# Crp/Fnr family transcriptional regulator: minibinder variants

Target, Crp/Fnr family transcriptional regulator from Actinomycetes: MDGANARPREWPPNGFLGRLPEETRQVLLGRGSPVRFEPGERLLTEGATTSHVVLLTGGLVKVTSLAETCEALLAVRTAGDIVGETAALAERPRRMATVTACGVVTGRLLTAEAFRHILTRHPEAARLVTTIVAERLRWANRRRTDFLAYPAEVRLARALIEIATRYGTRAGDGGVDIGLSLSQPELATLVGVAPATVHKALRALREAGVLRWKYRQITIADPTALARVAQHAGPTTGDEPAT

Starting binder: DLFLLFFDREIRELARALLKLLMSMGMSPTFIIDLVEKVLEFDDDDPDFDDDDDDDDDDFDDD

In silico complex, binder last:
Amino acid sequence: MDGANARPREWPPNGFLGRLPEETRQVLLGRGSPVRFEPGERLLTEGATTSHVVLLTGGLVKVTSLAETCEALLAVRTAGDIVGETAALAERPRRMATVTACGVVTGRLLTAEAFRHILTRHPEAARLVTTIVAERLRWANRRRTDFLAYPAEVRLARALIEIATRYGTRAGDGGVDIGLSLSQPELATLVGVAPATVHKALRALREAGVLRWKYRQITIADPTALARVAQHAGPTTGDEPAT
Amino acid sequence: DLFLLFFDREIRELARALLKLLMSMGMSPTFIIDLVEKVLEFDDDDPDFDDDDDDDDDDFDDD
């Protein structure tokens, strides 16, 4: 059963599949092999020399990298996204990160050759992949610079706004659902802090009326207030480092 | 420290992929360099993050 793999008109509008023309989307979705991953299974493993891509059609994955004993969350991807693109475009492919299923994940596996052939035949797909790679570069750079510049609450706010910009939808009461189903530990990993720190920041934002949430569903109740939190310049007031 | 190292590696690999895509599409080296510089130089190009003070002196400390 692959109904979630081929759900037309339900792809996130700012993701890879959602931004493709319908004809081109159907070409991509009709190529390759269906794949399914159970929670905790790796779609791609850091250091491997495989080069295929996976078009995500359902579920959520984490992109992580490990050095020694430290694991960093680099990104999260969901249905409608593509993973593995950097190795598929490389002459000497090597996976730069591990991609792991957070829940059940479905997708389509394309060989690097099939993927590159589609980009040759469909210039609009090539342009979109280029745009997405640039956006991912910008995201990575912002996470790096935010880690240097801002305390955890500000980093969380900035990450939530960017996620909502990419995947968000209007809620029925005027708020913005962020569009990704994330747990508090996942958010903590994304912004580089302990889970207790994220829980405390999320609780403060909820008590201030800025966020609402249910199990794995975050809604921005007051986007203007969240933007003010996100615009707080680095540690220059109230949170100066103890020396 | 390790957090920064991981993102530095990801940034480098994404930049390499971007360059390969742009070259494969026949774009000139000058255009490619300009585009990559714009992507790497923007630190707050989100519309909601266009704050008035994001470029104050704190971004240019000499360390």

Every structure and outcome below is computed, not measured, so experiments could turn out differently.

## Start of the first helix, and the second helix

Variant 1 was Leu2Glu + Phe31Glu + Lys38Ile + Asp52Glu. Position 2 opens the binder's first helix, 31 and 38 lie in the second, and 52 is in the acidic tail. The starting design had no reliable modelled pose, so the old contacts were unknown. Predicted affinity rose, and all four edits were carried forward. Glu2 now hydrogen-bonded to target Thr69, though it also sat near target Glu68, a like charge. The other three made no steady contact. The new hydrogen bond may have helped, but the edits were not separated.

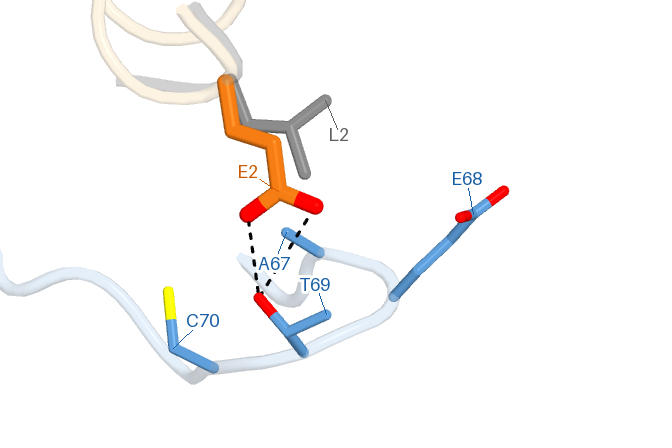
Close-up of Leu2Glu near target Ala67, Glu68, Thr69 and Cys70, with the old side chain gray, the new one orange and the target's residues blue. In every panel, a dashed line is a polar contact in that particular model; the discussion ignores those that don't recur across predictions.

## The Phe7 end and the Glu41 loop

Variant 2 was Phe7Asn + Met27Phe + Glu41Asp. In the incumbent, Phe7 on the first helix lay against target Arg143, Arg144 and Phe147. Met27, in the loop between the helices, had no steady contact. Glu41, just after the second helix, formed salt bridges with target Arg138 and Arg142. The variant was a far poorer predicted binder, and the incumbent stayed. Its pose could not be modelled reliably. Swapping an aromatic ring for a small polar group probably cost contact at Phe7, but the blame cannot be assigned to one edit.

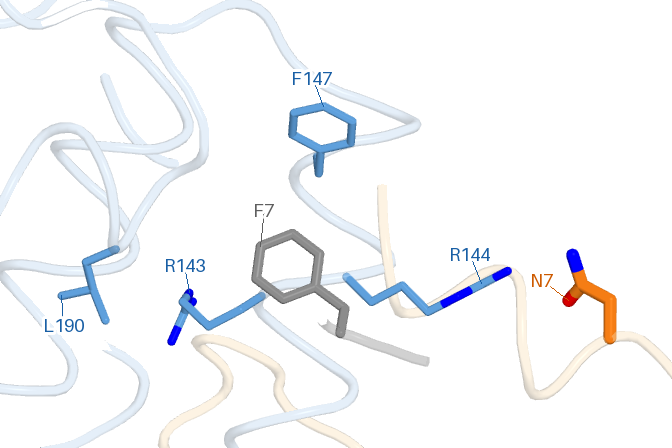
Close-up of Phe7Asn by target Arg143, Arg144, Phe147 and Leu190, with the variant laid onto the earlier design's pose.

Variant 3 was Glu10Asp + Leu21Ala + Val39Ile. Glu10 had touched target Leu74 and Ala140. Leu21, further along the first helix, filled a patch of target Leu89, Val129, Thr130 and Val133. Val39, on the second helix, met target Ala134, Leu137 and Arg138. Predicted affinity fell, so nothing was kept. No trustworthy pose showed the new contacts. The smaller Ala21 probably filled its greasy patch less well, though the other edits may have contributed.

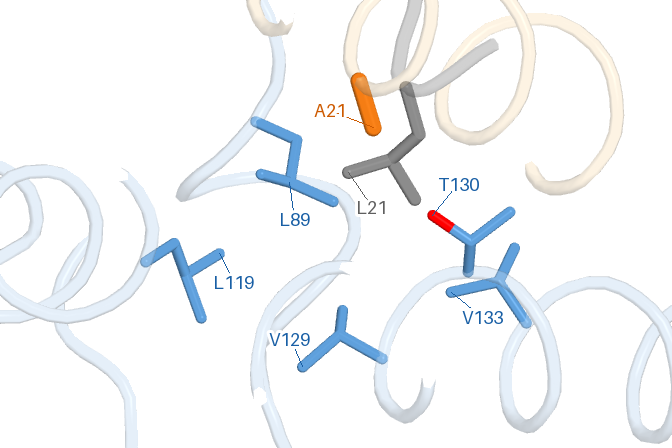
Close-up of Leu21Ala among target Leu89, Leu119, Val129, Thr130 and Val133.

Variant 4 was Phe6Ala + Phe7Asn + Leu40Lys + Glu41Asp. Phe6 had rested on target Ser65, Leu66, Ala67 and Ala72, and Phe7 on Arg143, Arg144 and Phe147. Leu40 had met target Leu137 and Asn141, while Glu41 paired with Arg138 and Arg142. The combination was predicted to destabilize the complex, and the incumbent stood. The new contacts were left unresolved. Several nonpolar contacts were put at risk at once, which may explain the loss without singling out an edit.

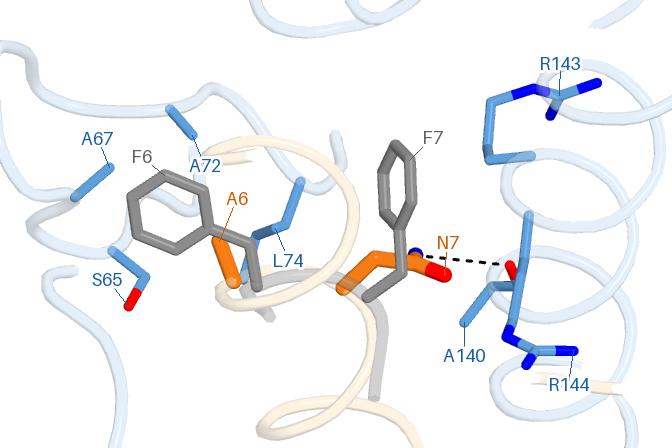
Close-up of Phe6Ala and Phe7Asn by target Ser65, Ala67, Ala72, Leu74, Ala140, Arg143 and Arg144.

## Along the first helix

Variant 5 was Phe7Tyr + Asp8Tyr + Ala15Leu + Ile38Gln. Phe7 had its usual contacts with target Arg143, Arg144 and Phe147, and Asp8 formed a salt bridge with target Arg144. Ala15 only grazed target Leu137, and Ile38 had no steady contact. Predicted affinity was much lower, and the incumbent remained. The model offered no dependable pose. Tyr8 carries no negative charge, so the pairing with Arg144 was probably lost.

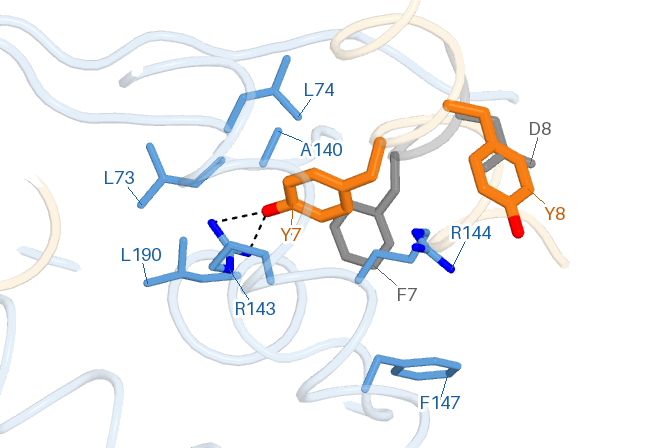
Close-up of Phe7Tyr and Asp8Tyr near target Leu73, Leu74, Ala140, Arg143, Arg144, Phe147 and Leu190.

Variant 6 was Asp8Trp + Leu14Trp + Leu18Arg. Asp8 had the salt bridge with target Arg144, Leu14 lay on target Arg136 and Leu137, and Leu18 touched target Ala134. The edits were expected to reduce affinity sharply, and none was adopted. Where the new side chains went remained uncertain. Likely costs were the lost charge at position 8 and a charged side chain facing nonpolar Ala134.

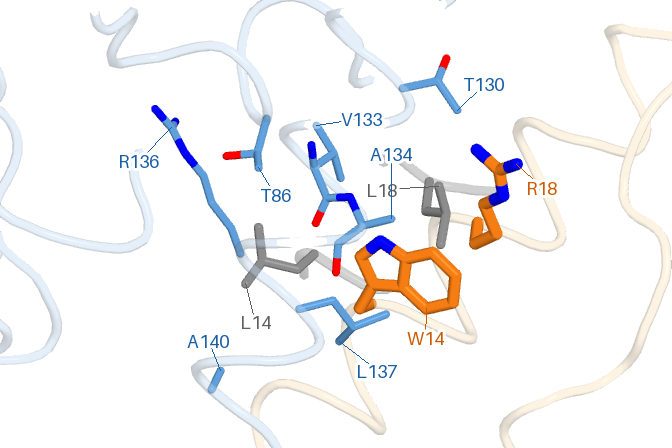
Close-up of Leu14Trp and Leu18Arg, laid onto the earlier design's pose, with target Thr86, Thr130, Val133, Ala134, Arg136, Leu137 and Ala140.

Variant 7 was Phe6Leu + Phe7Asn + Leu21Thr. Phe6 had covered target Ser65, Leu66, Ala67 and Ala72; Phe7 had met Arg143, Arg144 and Phe147; Leu21 had met Leu89, Val129, Thr130 and Val133. This was a poorer predicted binder, and the incumbent held. Its contacts could not be read with confidence. Thr21 is smaller and more polar than leucine, so it probably suited the greasy patch less, but the shared loss has no single proven source.

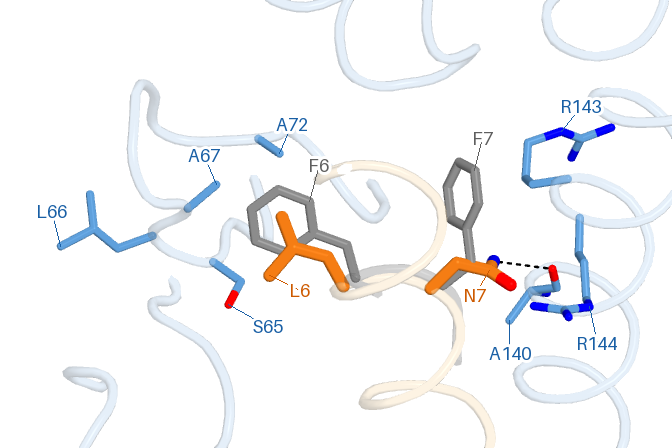
Close-up of Phe6Leu and Phe7Asn by target Ser65, Leu66, Ala67, Ala72, Ala140, Arg143 and Arg144.

## The loop between the helices, and the second helix

Variant 8 was Met25Tyr + Glu41Asp. Met25, in the loop between the helices, had touched target Arg127 and Thr130, and Glu41 had paired with Arg138 and Arg142. Predicted affinity was essentially unchanged, so the incumbent was kept. The pose shifted: Tyr25 moved onto target Leu119, Thr120 and Ala126, while Asp41 kept its salt bridge with Arg138 but lost Arg142. Elsewhere Lys20, Met27 and Glu31 gained contacts and Leu22 lost one. The gains and losses may have offset each other.

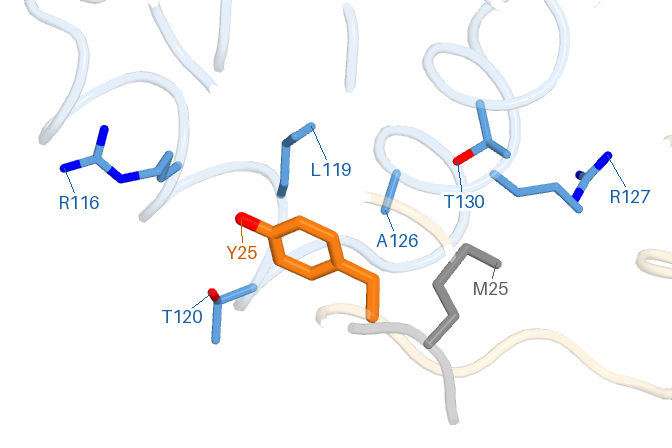
Close-up of Met25Tyr among target Arg116, Leu119, Thr120, Ala126, Arg127 and Thr130.

Variant 9 was Leu35Val + Asp45Gly. Neither Leu35, on the second helix, nor Asp45, in the loop after it, had a steady target contact. Predicted affinity rose, and both edits joined the incumbent. The new residues had no steady contact either, although the pose shifted. The contacts do not explain the gain.

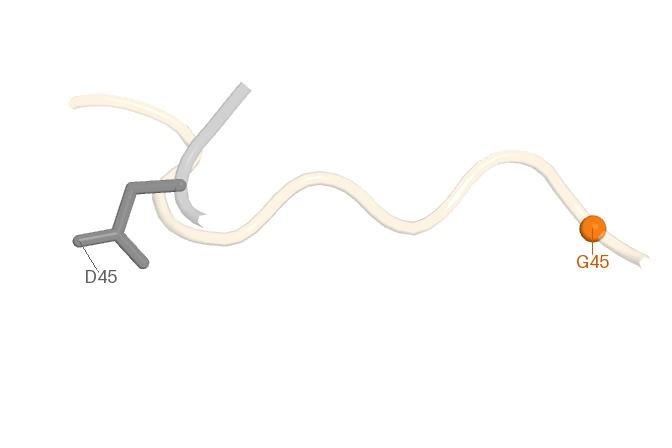
Close-up of Asp45Gly, with the old binder laid onto the new pose and no target residue close enough to be drawn.

## The first helix, end to end

Variant 10 was Phe6Tyr + Ile11Pro + Leu14Tyr + Lys20Arg. Phe6 had lain against target Ser65, Leu66, Ala67 and Ala72, Ile11 against Leu137, Ala140, Asn141 and Arg144, and Leu14 against Arg136 and Leu137. Lys20's side chain had hydrogen-bonded to the backbone of target Leu89. The variant was predicted to destabilize the complex, and the incumbent stayed. Tyr14 gained a hydrogen bond to target Arg77, but Pro11 kept only Ala140 and Asn141, and Arg20 lost the bond to Leu89. Proline is a poor fit inside a helix, which may have outweighed the gain.

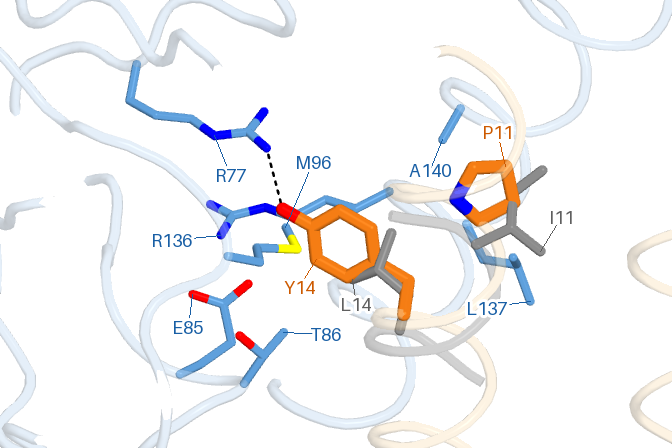
Close-up of Leu14Tyr and Ile11Pro near target Arg77, Glu85, Thr86, Met96, Arg136, Leu137 and Ala140.

Variant 11 was Glu2Arg + Phe3Ile + Leu4Tyr + Ala17Phe. Glu2 had touched target Ala67 close to Glu68, Phe3 had met Ala72, Phe147, Thr189 and Gly192, Leu4 had met Phe147 and Leu148, and Ala17 had met Thr86. Predicted affinity fell steeply, and nothing was carried over. No pose was clear enough to show why. Losing the aromatic ring at Phe3 may have mattered, since it sat beside target Phe147.

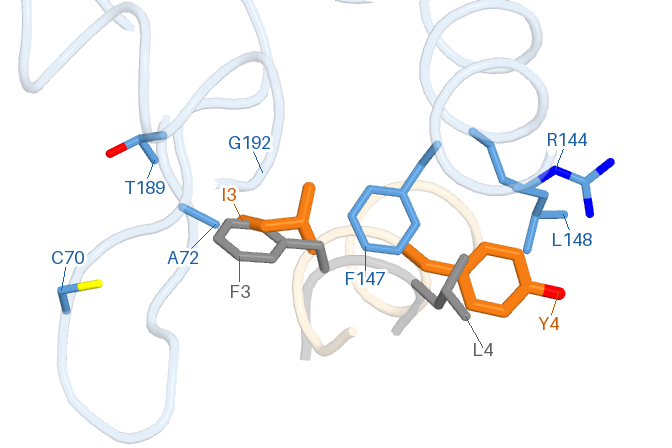
Close-up of Phe3Ile and Leu4Tyr by target Cys70, Ala72, Arg144, Phe147, Leu148, Thr189 and Gly192.

Variant 12 was Phe3Ser + Phe7Leu + Glu13Trp + Val39Tyr. Phe3 and Phe7 had both touched target Phe147, Glu13 had lain by Thr86 and Met96, and Val39 by Ala134, Leu137 and Arg138. It was a much poorer predicted binder, leaving the incumbent in place. The new arrangement was not resolved. Two aromatic rings were removed together, a plausible but unisolated cause.

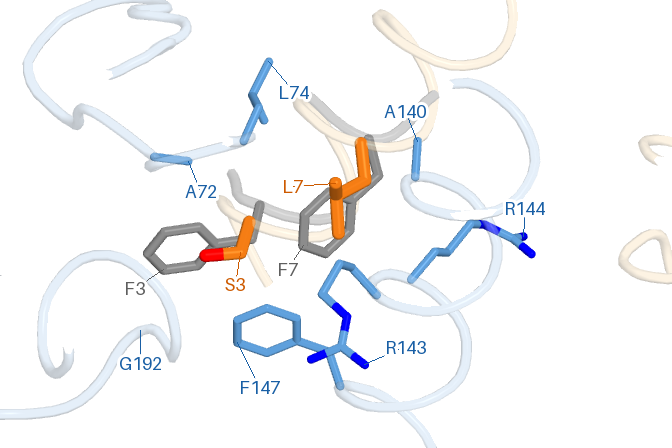
Close-up of Phe7Leu and Phe3Ser near target Ala72, Leu74, Ala140, Arg143, Arg144, Phe147 and Gly192.

Variant 13 was Ile11Gly + Ser24Asn. Ile11 had touched target Leu137, Ala140, Asn141 and Arg144, whereas Ser24, at the end of the first helix, had no steady contact. The pair was expected to reduce affinity greatly, and the incumbent stood. The variant's contacts stayed unknown. Glycine has no side chain to replace isoleucine's nonpolar contact, so position 11 is the likelier source.

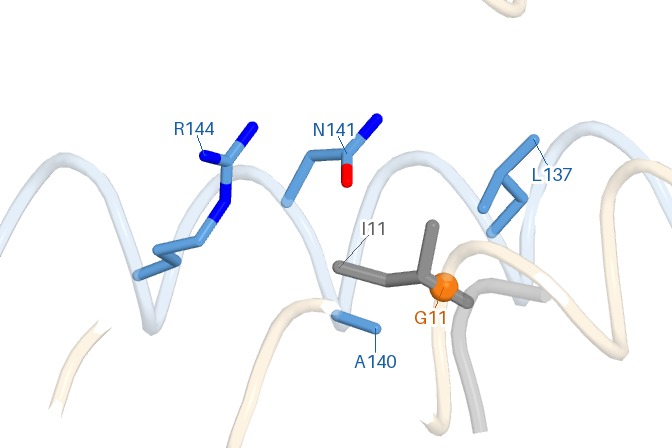
Close-up of Ile11Gly among target Leu137, Ala140, Asn141 and Arg144.

Variant 14 was Glu10Ser + Glu13Phe + Leu18Arg. Glu10 had formed a salt bridge with target Arg143, Glu13 had touched Thr86 and Met96, and Leu18 had touched Ala134. Predicted affinity was far lower, and no edit was retained. A reliable pose was again lacking. Ser10 cannot pair with Arg143 by charge, and Arg18 brought a charge to a nonpolar contact; either may have contributed.

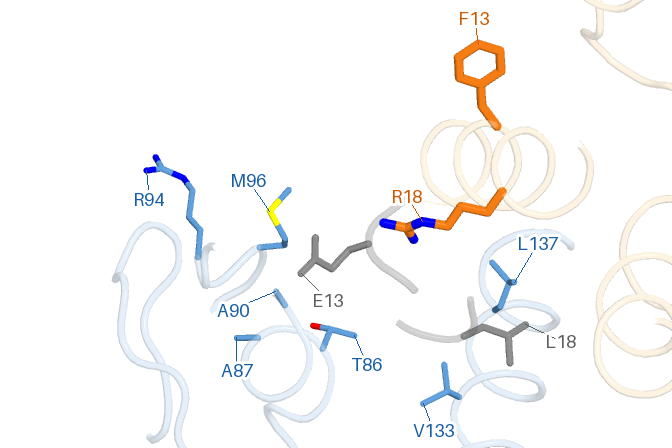
Close-up of Leu18Arg and Glu13Phe, laid onto the earlier design's pose, with target Thr86, Ala87, Ala90, Arg94, Met96, Val133 and Leu137.

## The loop again, and both ends of the first helix

Variant 15 was Lys20Leu + Met25Tyr. Lys20's side chain had hydrogen-bonded to the backbone of target Leu89, and Met25 had touched target Thr130. The pair was a better predicted binder and became the incumbent. Leu20 made only light contact with Leu89 and Ala90, while Tyr25 settled on Leu119, Thr120 and Ala126. Leu18 gained Thr130 and Val133, though Leu40 lost Leu137 and Asn141. The broader contact of Tyr25 may have helped, but the edits came together.

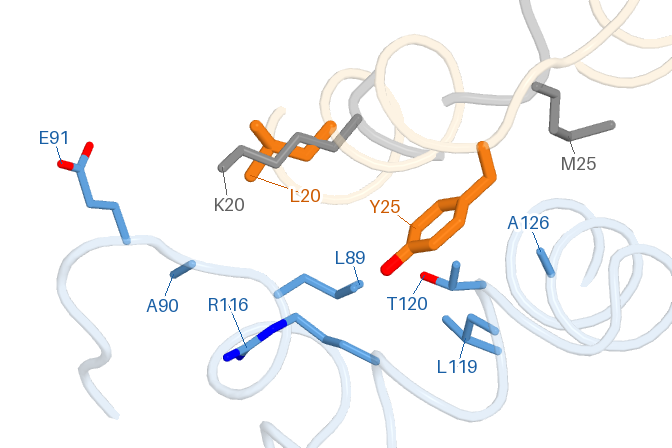
Close-up of Met25Tyr and Lys20Leu near target Leu89, Ala90, Glu91, Arg116, Leu119, Thr120 and Ala126.

Variant 16 was Asp1Ser + Phe6Ala + Met27Phe. Asp1 had only brushed target Phe147, Phe6 had covered Ser65, Leu66, Ala67 and Ala72, and Met27 had met Ala126, Arg127 and Thr130. The combination was predicted to stabilize the complex, and all three edits were kept. Ser1 still brushed Phe147, Ala6 made lighter contact with Ser65, Ala72 and Leu74, and Phe27 held Arg127 and Thr130. As the pose shifted, Glu2 gained a hydrogen bond to the backbone of Glu68, Phe3 reached Val191, and Phe7 exchanged Phe147 for Leu74. These gains may have repaid the smaller side chain at position 6.

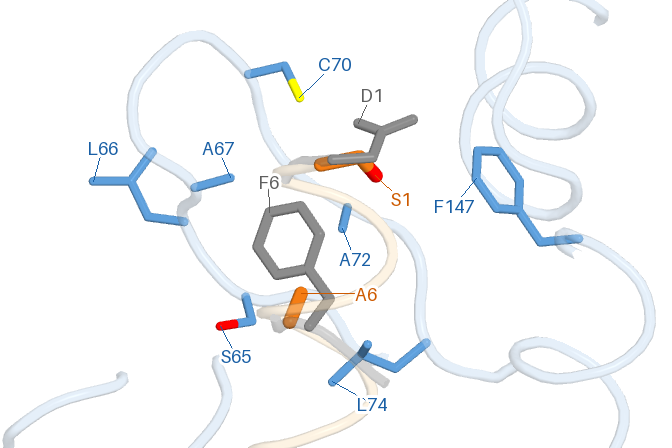
Close-up of Phe6Ala and Asp1Ser by target Ser65, Leu66, Ala67, Cys70, Ala72, Leu74 and Phe147.

## The final design

Variant 16 was the overall best, with a far higher predicted affinity than the starting design and a confidently modelled interface.

Final binder: SEFLLAFDREIRELARALLLLLMSYGFSPTEIIDVVEIVLEFDDGDPDFDDEDDDDDDDFDDD

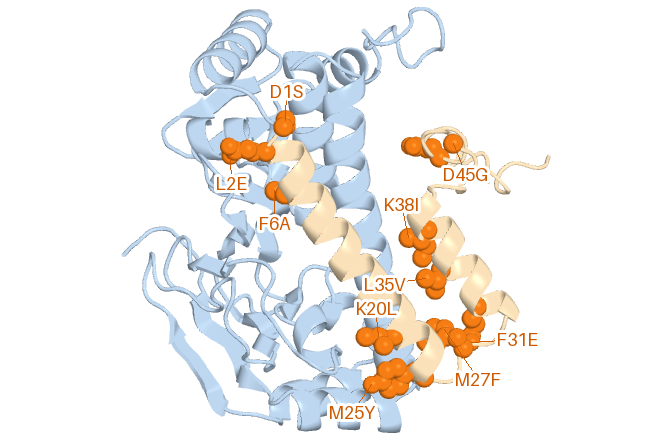
The whole final complex, with the target pale blue, the binder pale orange and the side chains that differ from the start shown as orange spheres.

## What this target wants from a binder

The predictions favor a first helix with a nonpolar face. Leu18 and Leu21 sat against target Val133 and its neighbors, and Ile11 against Leu137 and Ala140. Arginine at 18, alanine or threonine at 21, and proline or glycine at 11 appeared only in poorer predicted variants, always with other edits. The glycine case is the most telling, because its partner edit replaced a residue without steady contact.

Near the start of that helix, phenylalanine is favored at 3 and 7. Every replacement tried there came in a losing combination. Position 6 is more forgiving: alanine appeared in one losing variant and in the final design.

Acidic side chains suit the target's arginines. Asp8 paired with Arg144 and Glu41 with Arg142 in the final model, and Glu31 paired with Arg127. Uncharged aromatics at 8 are best avoided, while aspartate at 41 looked tolerable in Variant 8. Glu2 is favored for its hydrogen bonds around Thr69, despite Glu68 nearby.

In the loop between the helices, the predictions favor an aromatic at 25, which reached Leu119, Thr120 and Ala126, and accept one at 27. Tyr25 was neutral in one combination and part of a gain in another; Phe27 was part of one loss and one gain. Their separate effects remain open.